# Substitutions in a nanobody against an Acetobacter Arm domain

A threonine on one strand of the target is touched by all three binding loops (CDRs) of the starting nanobody, and aromatic and basic residues surround it. The target is an Arm DNA-binding domain-containing protein from Acetobacter.

Target sequence: MLTDTGVKTAKARDKAYRLADSEGLFIHVMPTGKKFWRMRYRSSGKEQTLTFGPSPSVSLREAQWYAR

Starting nanobody: QVQLQESGGGLVQPGGSLRLSCAASGSVESIDAMGWYRQPPGKQREWVATINRLDITVYADSVKGRFAISRDNAKNTVYLQMNDLKPEDTAVYYCNAYLLYGESWGQGTQVTVSS

Computed backbone of the complex, before any changes:
């Protein structure tokens, strides 16, 4: 489970990385420092990624709501 | 790569409506989601709305209930219907496309809300 503070303080790294929450939701932290709420889901037998929008404009609570 | 072209900006009175269009071309199959940002005069670019592959729409609080984002998948075009426009909606509106490891931007279209 992520927290608002954990998302806010996540720092960019040399490569994009993900911090998982629940229900397949994660924050995608880009090397530029931009952060996007995304979710893993299955379609046609493949795992795919769905984007909801940027953090912090989209809040953790909102992202969790969309991931349900 | 992906190229984006906005259209539909203009001058409108408070309370009015405007519809922006954003046509995507190039490697459109790589697009994860599309959306709109805006840059008000003298301010930083701010996010407005996103529509993703499952047509889930997400909005900034300042535009909820007034703006509607939609997609025409056959035309690779995203629309932003802006209703009940207010002077604070004045900005250059930028279309963007989220790619898995990057993003693409249009050049922007000016929206001015003034009496």
């Amino acid at each position: 489970m992520l927290t608002d503070t954990g998302v806010k303080t996540a720092k960019a790294r040399d490569k994009a990385y993900r911090l998982a929450d629940s229900e397949g939701l994660f924050i995608h932290v880009m090397p530029t420092g931009k952060k996007f709420w995304r979710m893993r889901y299955r379609s046609s037998g493949k795992e795919q990624t769905l984007t909801f929008g940027p953090s912090p404009s989209v809040s953790l609570r909102e992202a969790q709501w969309y991931a349900r | 790569q992906v190229q984006l072209q906005e259209s539909g900006g203009g001058l409108v009175q408070p309370g009015g409506s405007l519809r922006l269009s954003c046509a995507a071309s190039g490697s459109v199959e790589s697009i994860d989601a599309m959306g709109w940002y805006r840059q008000p005069p003298g301010k930083q670019r701010e996010w407005v709305a996103t529509i993703n592959r499952l047509d889930i729409t997400v909005y900034a609080d300042s535009v909820k209930g007034r703006f509607a984002i939609s997609r025409d998948n056959a035309k690779n075009t995203v629309y932003l219907q802006m209703n009940d426009l207010k002077p604070e909606d004045t900005a250059v509106y930028y279309c963007n496309a989220y790619l898995l490891y990057g993003e693409s931007w249009g050049q922007g279209t000016q929206v001015t809300v003034s009496s």

That threonine is target Thr51. Numbering runs sequentially along each chain and follows no antibody scheme. All structures and binding effects here are computed, and none is an experimental observation. Each mutant is compared with its parent sequence, the best design up to that point.

## A33T and Y101M

How is the thermodynamic favourability of binding affected by A33T with Y101M?

Prediction: It goes down. In CDR1, Thr33 keeps alanine's contact with target Thr51 and adds a hydrogen bond to its backbone. In CDR3, however, Tyr101 rests against target Ala16 and His28, whereas methionine finds no lasting partner. Losing the ring may outweigh the new bond, though the two effects cannot be separated. Neither substitution is kept.

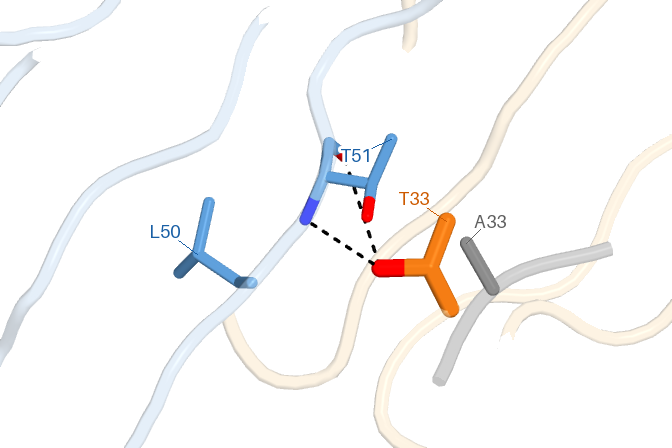
A33T beside target Leu50 and Thr51, with the old side chain grey, the new one orange and target residues blue. Here and below, any dashes link polar atoms that lie close in one sampled model; the description keeps to bonds found in a majority of the models.

## N52L

Does N52L reduce binding to the target?

Prediction: Yes, it greatly reduces modelled binding. Asn52 in CDR2 lies against target Leu50 and hydrogen-bonds to the backbone of Thr51. With leucine, no reliable bound arrangement emerges. Leucine is similar in size but lacks the amide, which suggests that this spot needs a polar partner for the target's backbone. Asn52 stays.

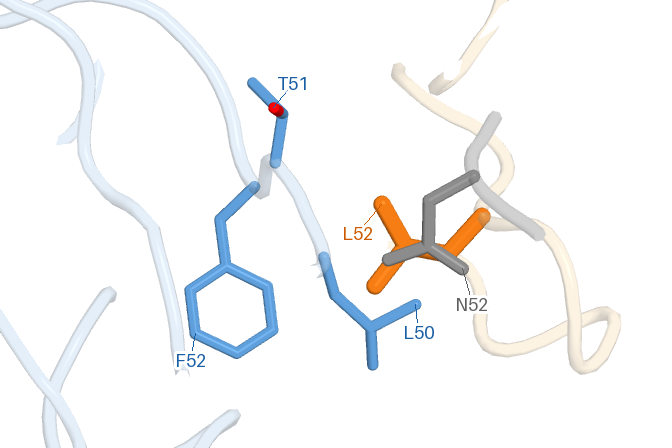
N52L with target Leu50, Thr51 and Phe52.

## A33Q and Y98I

How would you characterise the binding outcome of A33Q with Y98I?

Prediction: Severely impaired binding is expected. Binder Ala33 and Tyr98 both touch target Thr51, and the CDR3 tyrosine also meets target Phe36. The mutant cannot be placed with confidence and is dropped. Glutamine may crowd the threonine, or branched isoleucine may be a poor replacement for a flat ring.

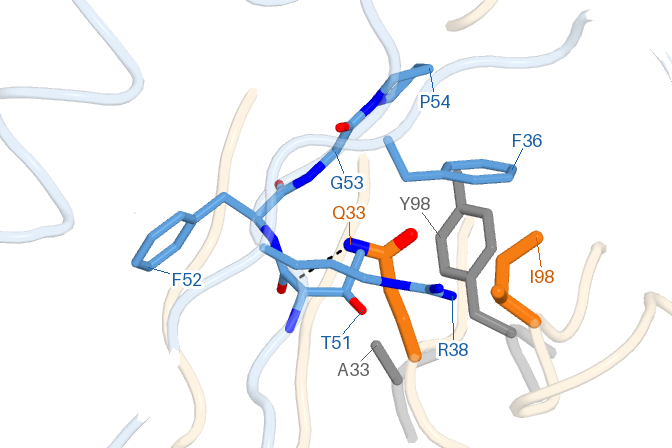
Y98I and A33Q among target residues including Phe36, Arg38 and Thr51.

## V58I and Y98W

What happens to the favourability of binding with V58I and Y98W?

Prediction: It is essentially unaffected. In CDR2, Ile58 meets target Phe52 and Tyr66 as valine does. Binder Trp98 keeps the contacts with target Phe36 and Thr51 and also reaches Pro54, while binder Ile56 loses touch with target Phe52. Both substitutions preserve side-chain character, and the gain and loss may cancel. The parent sequence stands.

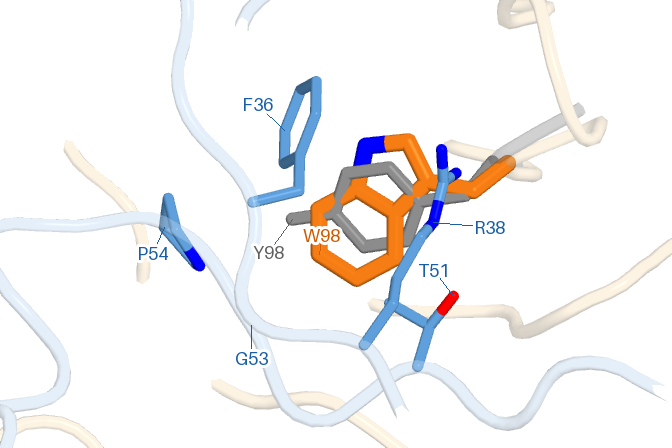
Y98W with target residues including Phe36, Thr51 and Pro54.

## L100E and G102E

Do L100E and G102E reduce binding to the target?

Prediction: No, they increase computed binding. In CDR3, Glu100 gives up leucine's contact with target Thr49 and forms a salt bridge with target Arg18, while its backbone still bonds to target Arg38. Binder position 102 only grazes target Met30, before and after. Elsewhere, binder Glu103 gains contact with target Phe36, and binder Asp32 loses its hydrogen bond to target Thr51.

Added negative charge plausibly suits this basic patch, but neither glutamate can be credited alone. Both enter the parent sequence.

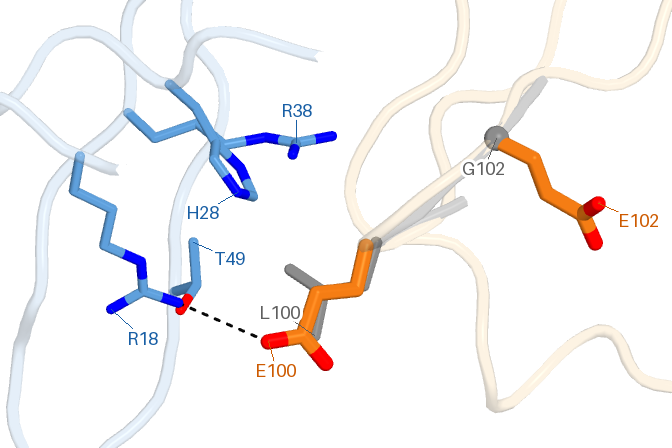
L100E and G102E with target Arg18, His28, Arg38 and Thr49.

## N52L and L54I

What is the binding outcome of N52L with L54I?

Prediction: Modelled binding is heavily impaired. In the parent sequence, binder Asn52 bonds to the backbone of target Thr51, and binder Leu54 leans on target Tyr41 and Leu50. The mutant yields no dependable complex and is set aside. N52L has that effect alone, so the missing amide could explain the result without any harm from isoleucine.

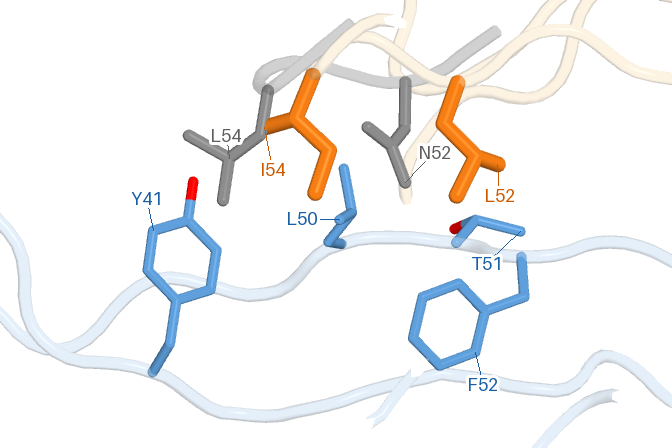
N52L and L54I with target Tyr41, Leu50, Thr51 and Phe52.

## V58L and E100R

How do V58L and E100R affect the thermodynamic favourability of binding?

Prediction: It stays about the same. Binder Leu58 retains target Phe52 and Tyr66 and reaches the target's own Val58. Binder Arg100 keeps the backbone bond to target Arg38 but loses the salt bridge with Arg18. Binder Ile56 and Glu103 also part from target Phe52 and Phe36, respectively.

Since the charge reversal is tolerated, either the bridge contributes little or leucine compensates for it. The parent sequence is unchanged.

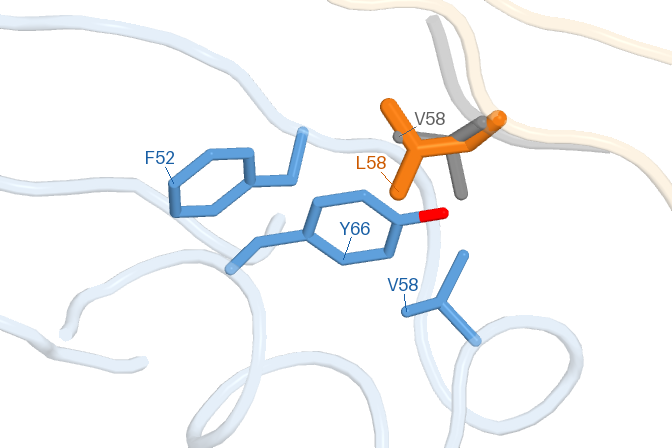
Binder V58L with target Phe52, Val58 and Tyr66.

## R53W and Y98F

Does R53W with Y98F weaken binding?

Prediction: Yes, it is expected to weaken it. In CDR2, Arg53 only brushes the target, whereas tryptophan settles against target Tyr41 and Leu50 and bonds to the backbone of Thr49. Binder Phe98 keeps tyrosine's contacts with target Phe36 and Thr51, but binder Glu100 loses its bridge to target Arg18.

The contacts do not clearly explain the decline, although the missing tyrosine hydroxyl is one possible cost. Neither substitution is retained.

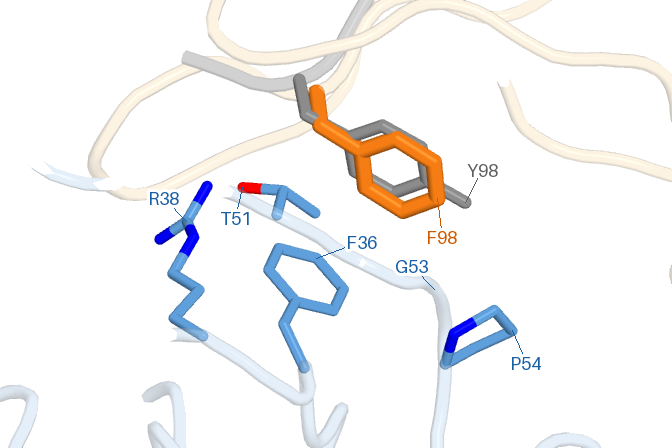
Y98F with target residues including Phe36, Arg38 and Thr51.

## L54E

How would you describe the binding outcome of L54E?

Prediction: Computed binding is about unchanged. Glutamate at this CDR2 position touches target Tyr41 and Leu50 just as leucine does. Its methylene groups probably supply the packing while the charged end stays solvated. With no clear gain, Leu54 remains.

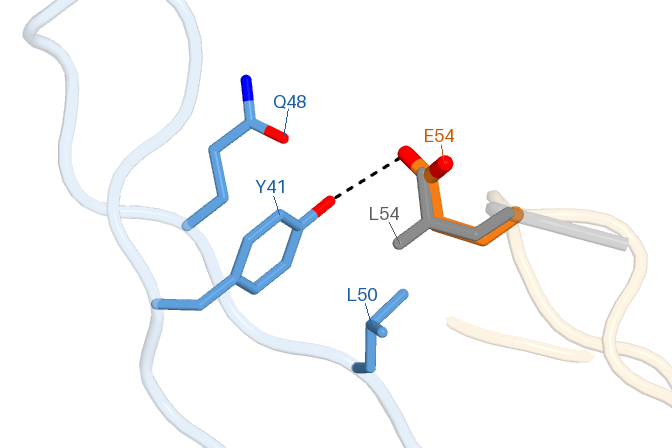
L54E with target Tyr41, Gln48 and Leu50.

## Y101W and E103L

How is the favourability of binding affected by Y101W with E103L?

Prediction: It falls sharply. Binder Trp101 keeps target Ala16 and His28 but loses the Met30 contact that tyrosine makes in this parent sequence. Binder Leu103 still touches target Phe36 but cannot replace glutamate's salt bridge with Lys34. Binder Leu54 also slips off target Tyr41. The lost charge pair, the bulkier ring or both could be responsible, and the mutant is discarded.

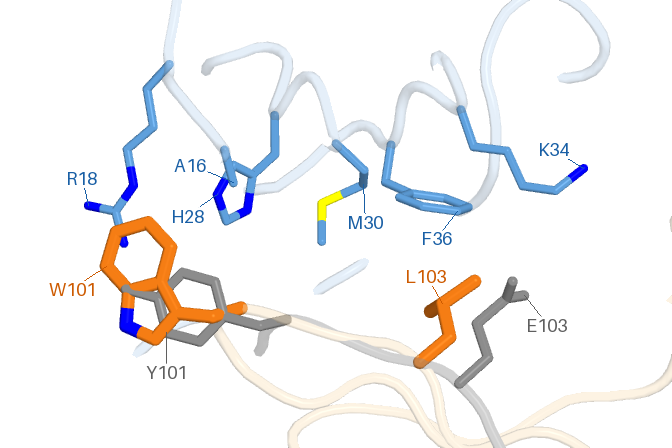
Y101W and E103L with target residues including Ala16, His28, Met30, Lys34 and Phe36.

## I56P and E100P

Do I56P and E100P reduce binding to the target?

Prediction: Yes, they reduce modelled binding. Ile56 in CDR2 sits against target Phe52 and Tyr66, while proline leaves both and merely skims Leu50. Binder Pro100 preserves the backbone bond to target Arg38, presumably through its carbonyl, but loses the bridge to Arg18. Reduced hydrophobic packing is a likely cost, and proline may also constrain either loop. Neither is carried forward.

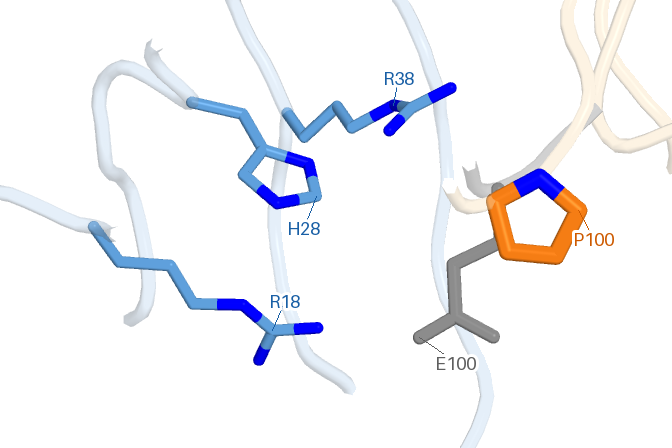
E100P with target Arg18, His28 and Arg38.

## N52E and V58F

What binding outcome follows from N52E with V58F?

Prediction: Greatly impaired binding is expected. No trustworthy complex emerges, so the new contacts are unknown. Glutamate cannot donate a hydrogen bond to the backbone of target Thr51 as binder Asn52 can, a limitation it shares with leucine. Phenylalanine might also be too large for valine's place against target Phe52 and Tyr66. The parent sequence stays.

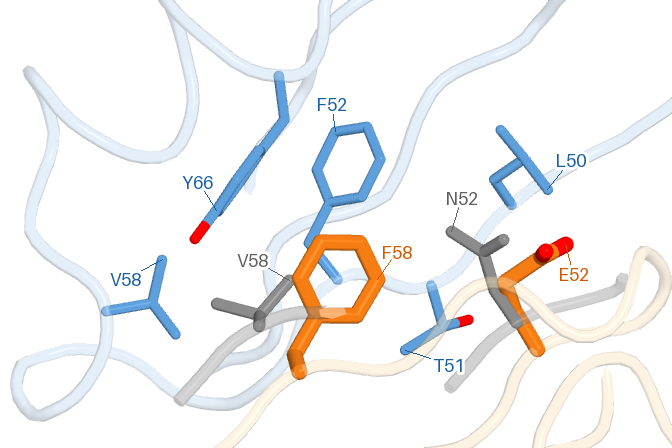
V58F and N52E with target Leu50, Thr51, Phe52, Val58 and Tyr66.

## I56F and V58I

What do I56F and V58I do to the thermodynamic favourability of binding?

Prediction: It drops steeply. Binder Phe56 holds target Phe52 but loses Tyr66, while binder Ile58 keeps both. Farther away, binder Asp32 loses its bridge to target Arg38, and binder Tyr101 leaves target Ala16. Because V58I is tolerated alongside Y98W, suspicion falls on the rigid ring at position 56, which may shift the whole nanobody. The pair is not kept.

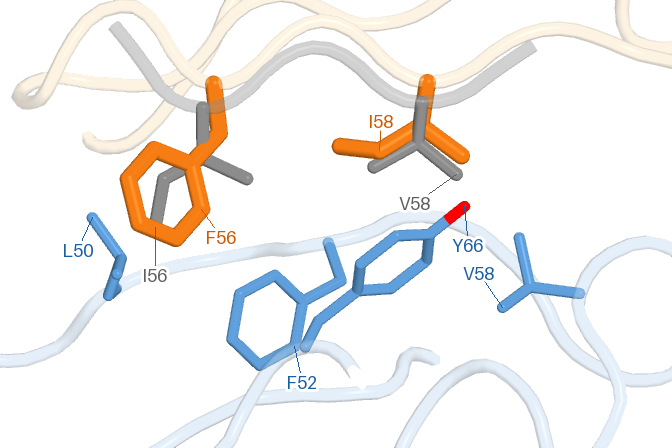
V58I and I56F with target Leu50, Phe52, Val58 and Tyr66.

## Y98R and Y101W

Does Y98R with Y101W reduce binding?

Prediction: Yes, computed binding is much weaker. Binder Arg98 still touches target Phe36 and Thr51, and binder Trp101 again keeps target Ala16 and His28 without Met30. The backbones of binder Leu99 and Glu100 both lose their bonds to target Arg38, and binder Glu103 leaves target Phe36.

A positive charge near target Arg38 may displace CDR3, although Y101W also appears in an earlier large decline and may share the blame. Both tyrosines stay.

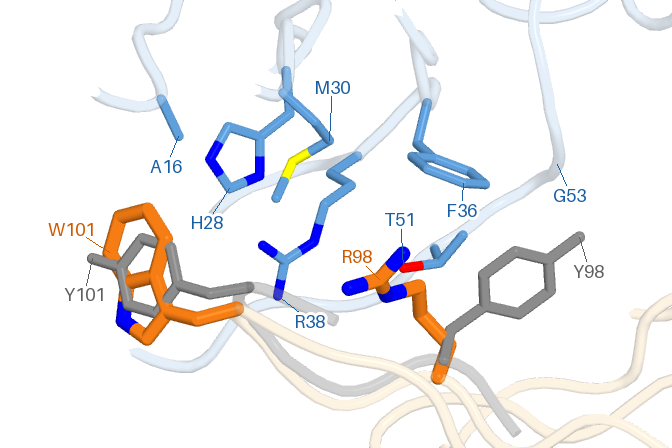
Y98R and Y101W with target residues including His28, Met30, Phe36 and Arg38.

## A33G and E102A

How would you characterise the binding outcome of A33G with E102A?

Prediction: Greatly improved binding is expected. Binder Gly33 gives up alanine's contact with target Thr51, but neighbouring Asp32 now lies against target Thr49 and Leu50 and forms a backbone-to-backbone hydrogen bond with Thr51. Binder Ala102, like glutamate, hardly reaches target Met30.

Glycine's small size and flexibility may let CDR1 pair with the target strand, though a contribution from E102A cannot be excluded. Both join the parent sequence.

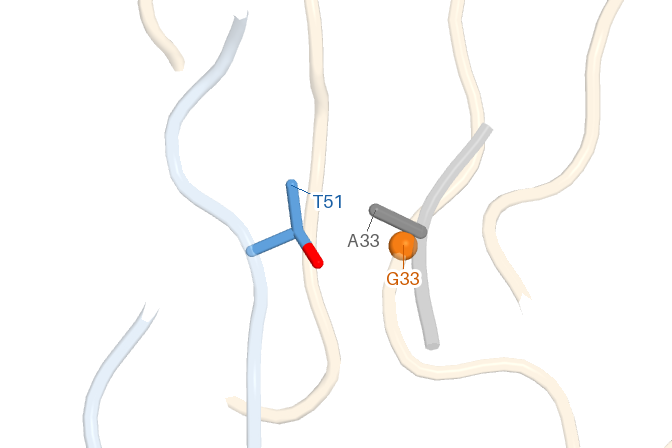
A33G beside target Thr51.

## D32W

How is the thermodynamic favourability of binding affected by D32W?

Prediction: It goes up. Binder Trp32 replaces aspartate's salt bridge to target Arg38 with packing against the same residue. It keeps the contacts with target Thr49 and Leu50 and the backbone bond to Thr51, while binder Arg53 gains a hydrogen bond to target Gln48.

An indole offers arginine a broad surface, possibly with cation–π attraction, and costs less to desolvate than a carboxylate, which may explain the gain. The substitution is kept.

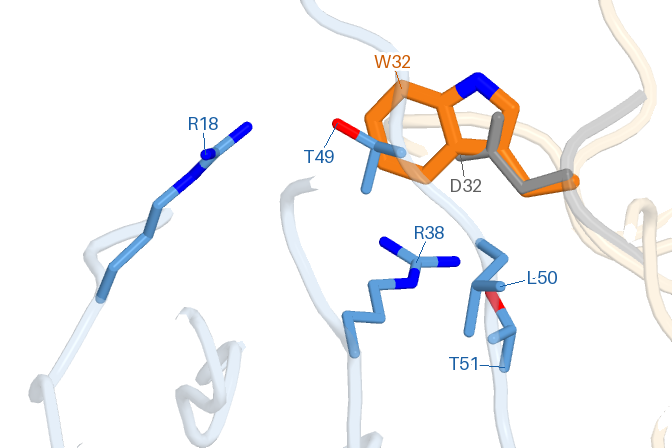
D32W with target Arg18, Arg38, Thr49, Leu50 and Thr51.

## D32W, A33G, L100E and G102A together

The best design overall carries these four substitutions and is predicted to bind far better than the starting nanobody, with a confidently modelled interface.

Final sequence: QVQLQESGGGLVQPGGSLRLSCAASGSVESIWGMGWYRQPPGKQREWVATINRLDITVYADSVKGRFAISRDNAKNTVYLQMNDLKPEDTAVYYCNAYLEYAESWGQGTQVTVSS

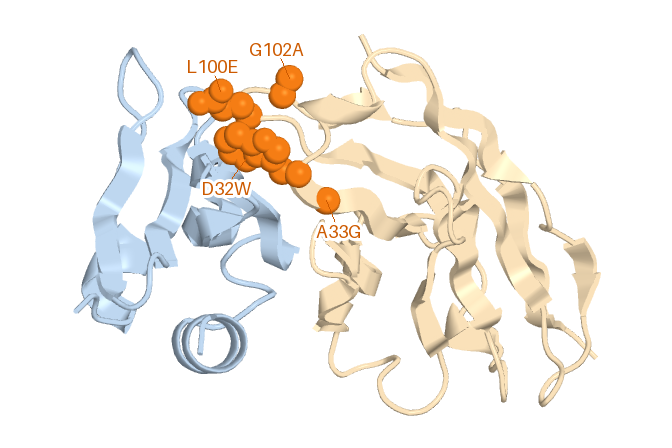
The whole final complex, with the target pale blue, the binder pale orange and side chains that differ from the start as orange spheres.

## What does this target want from a binder?

The predictions favour a binder that hydrogen-bonds to the target backbone at Thr51. Binder Asn52 does so, as does the backbone of Trp32, whose ring lies against target Arg38. Glycine at binder position 33 appears to allow this close approach.

Against target Phe52 and Tyr66, they favour aliphatic side chains: isoleucine at binder position 56 and valine at 58, where isoleucine and leucine also seem tolerated. Binder position 54 accepts leucine or glutamate.

In CDR3, they favour tyrosine or possibly tryptophan at 98, tyrosine at 101, glutamate at 103 facing target Lys34, and backbone bonds from 99 and 100 to target Arg38. Binder Glu100 suits target Arg18 but does not appear essential.

The clearest change to avoid is replacing binder Asn52. On the less certain evidence of paired substitutions, the predictions also disfavour larger residues at binder position 33, proline or phenylalanine at 56, non-aromatic residues at 98, methionine or tryptophan at 101, and loss of the charge at 103.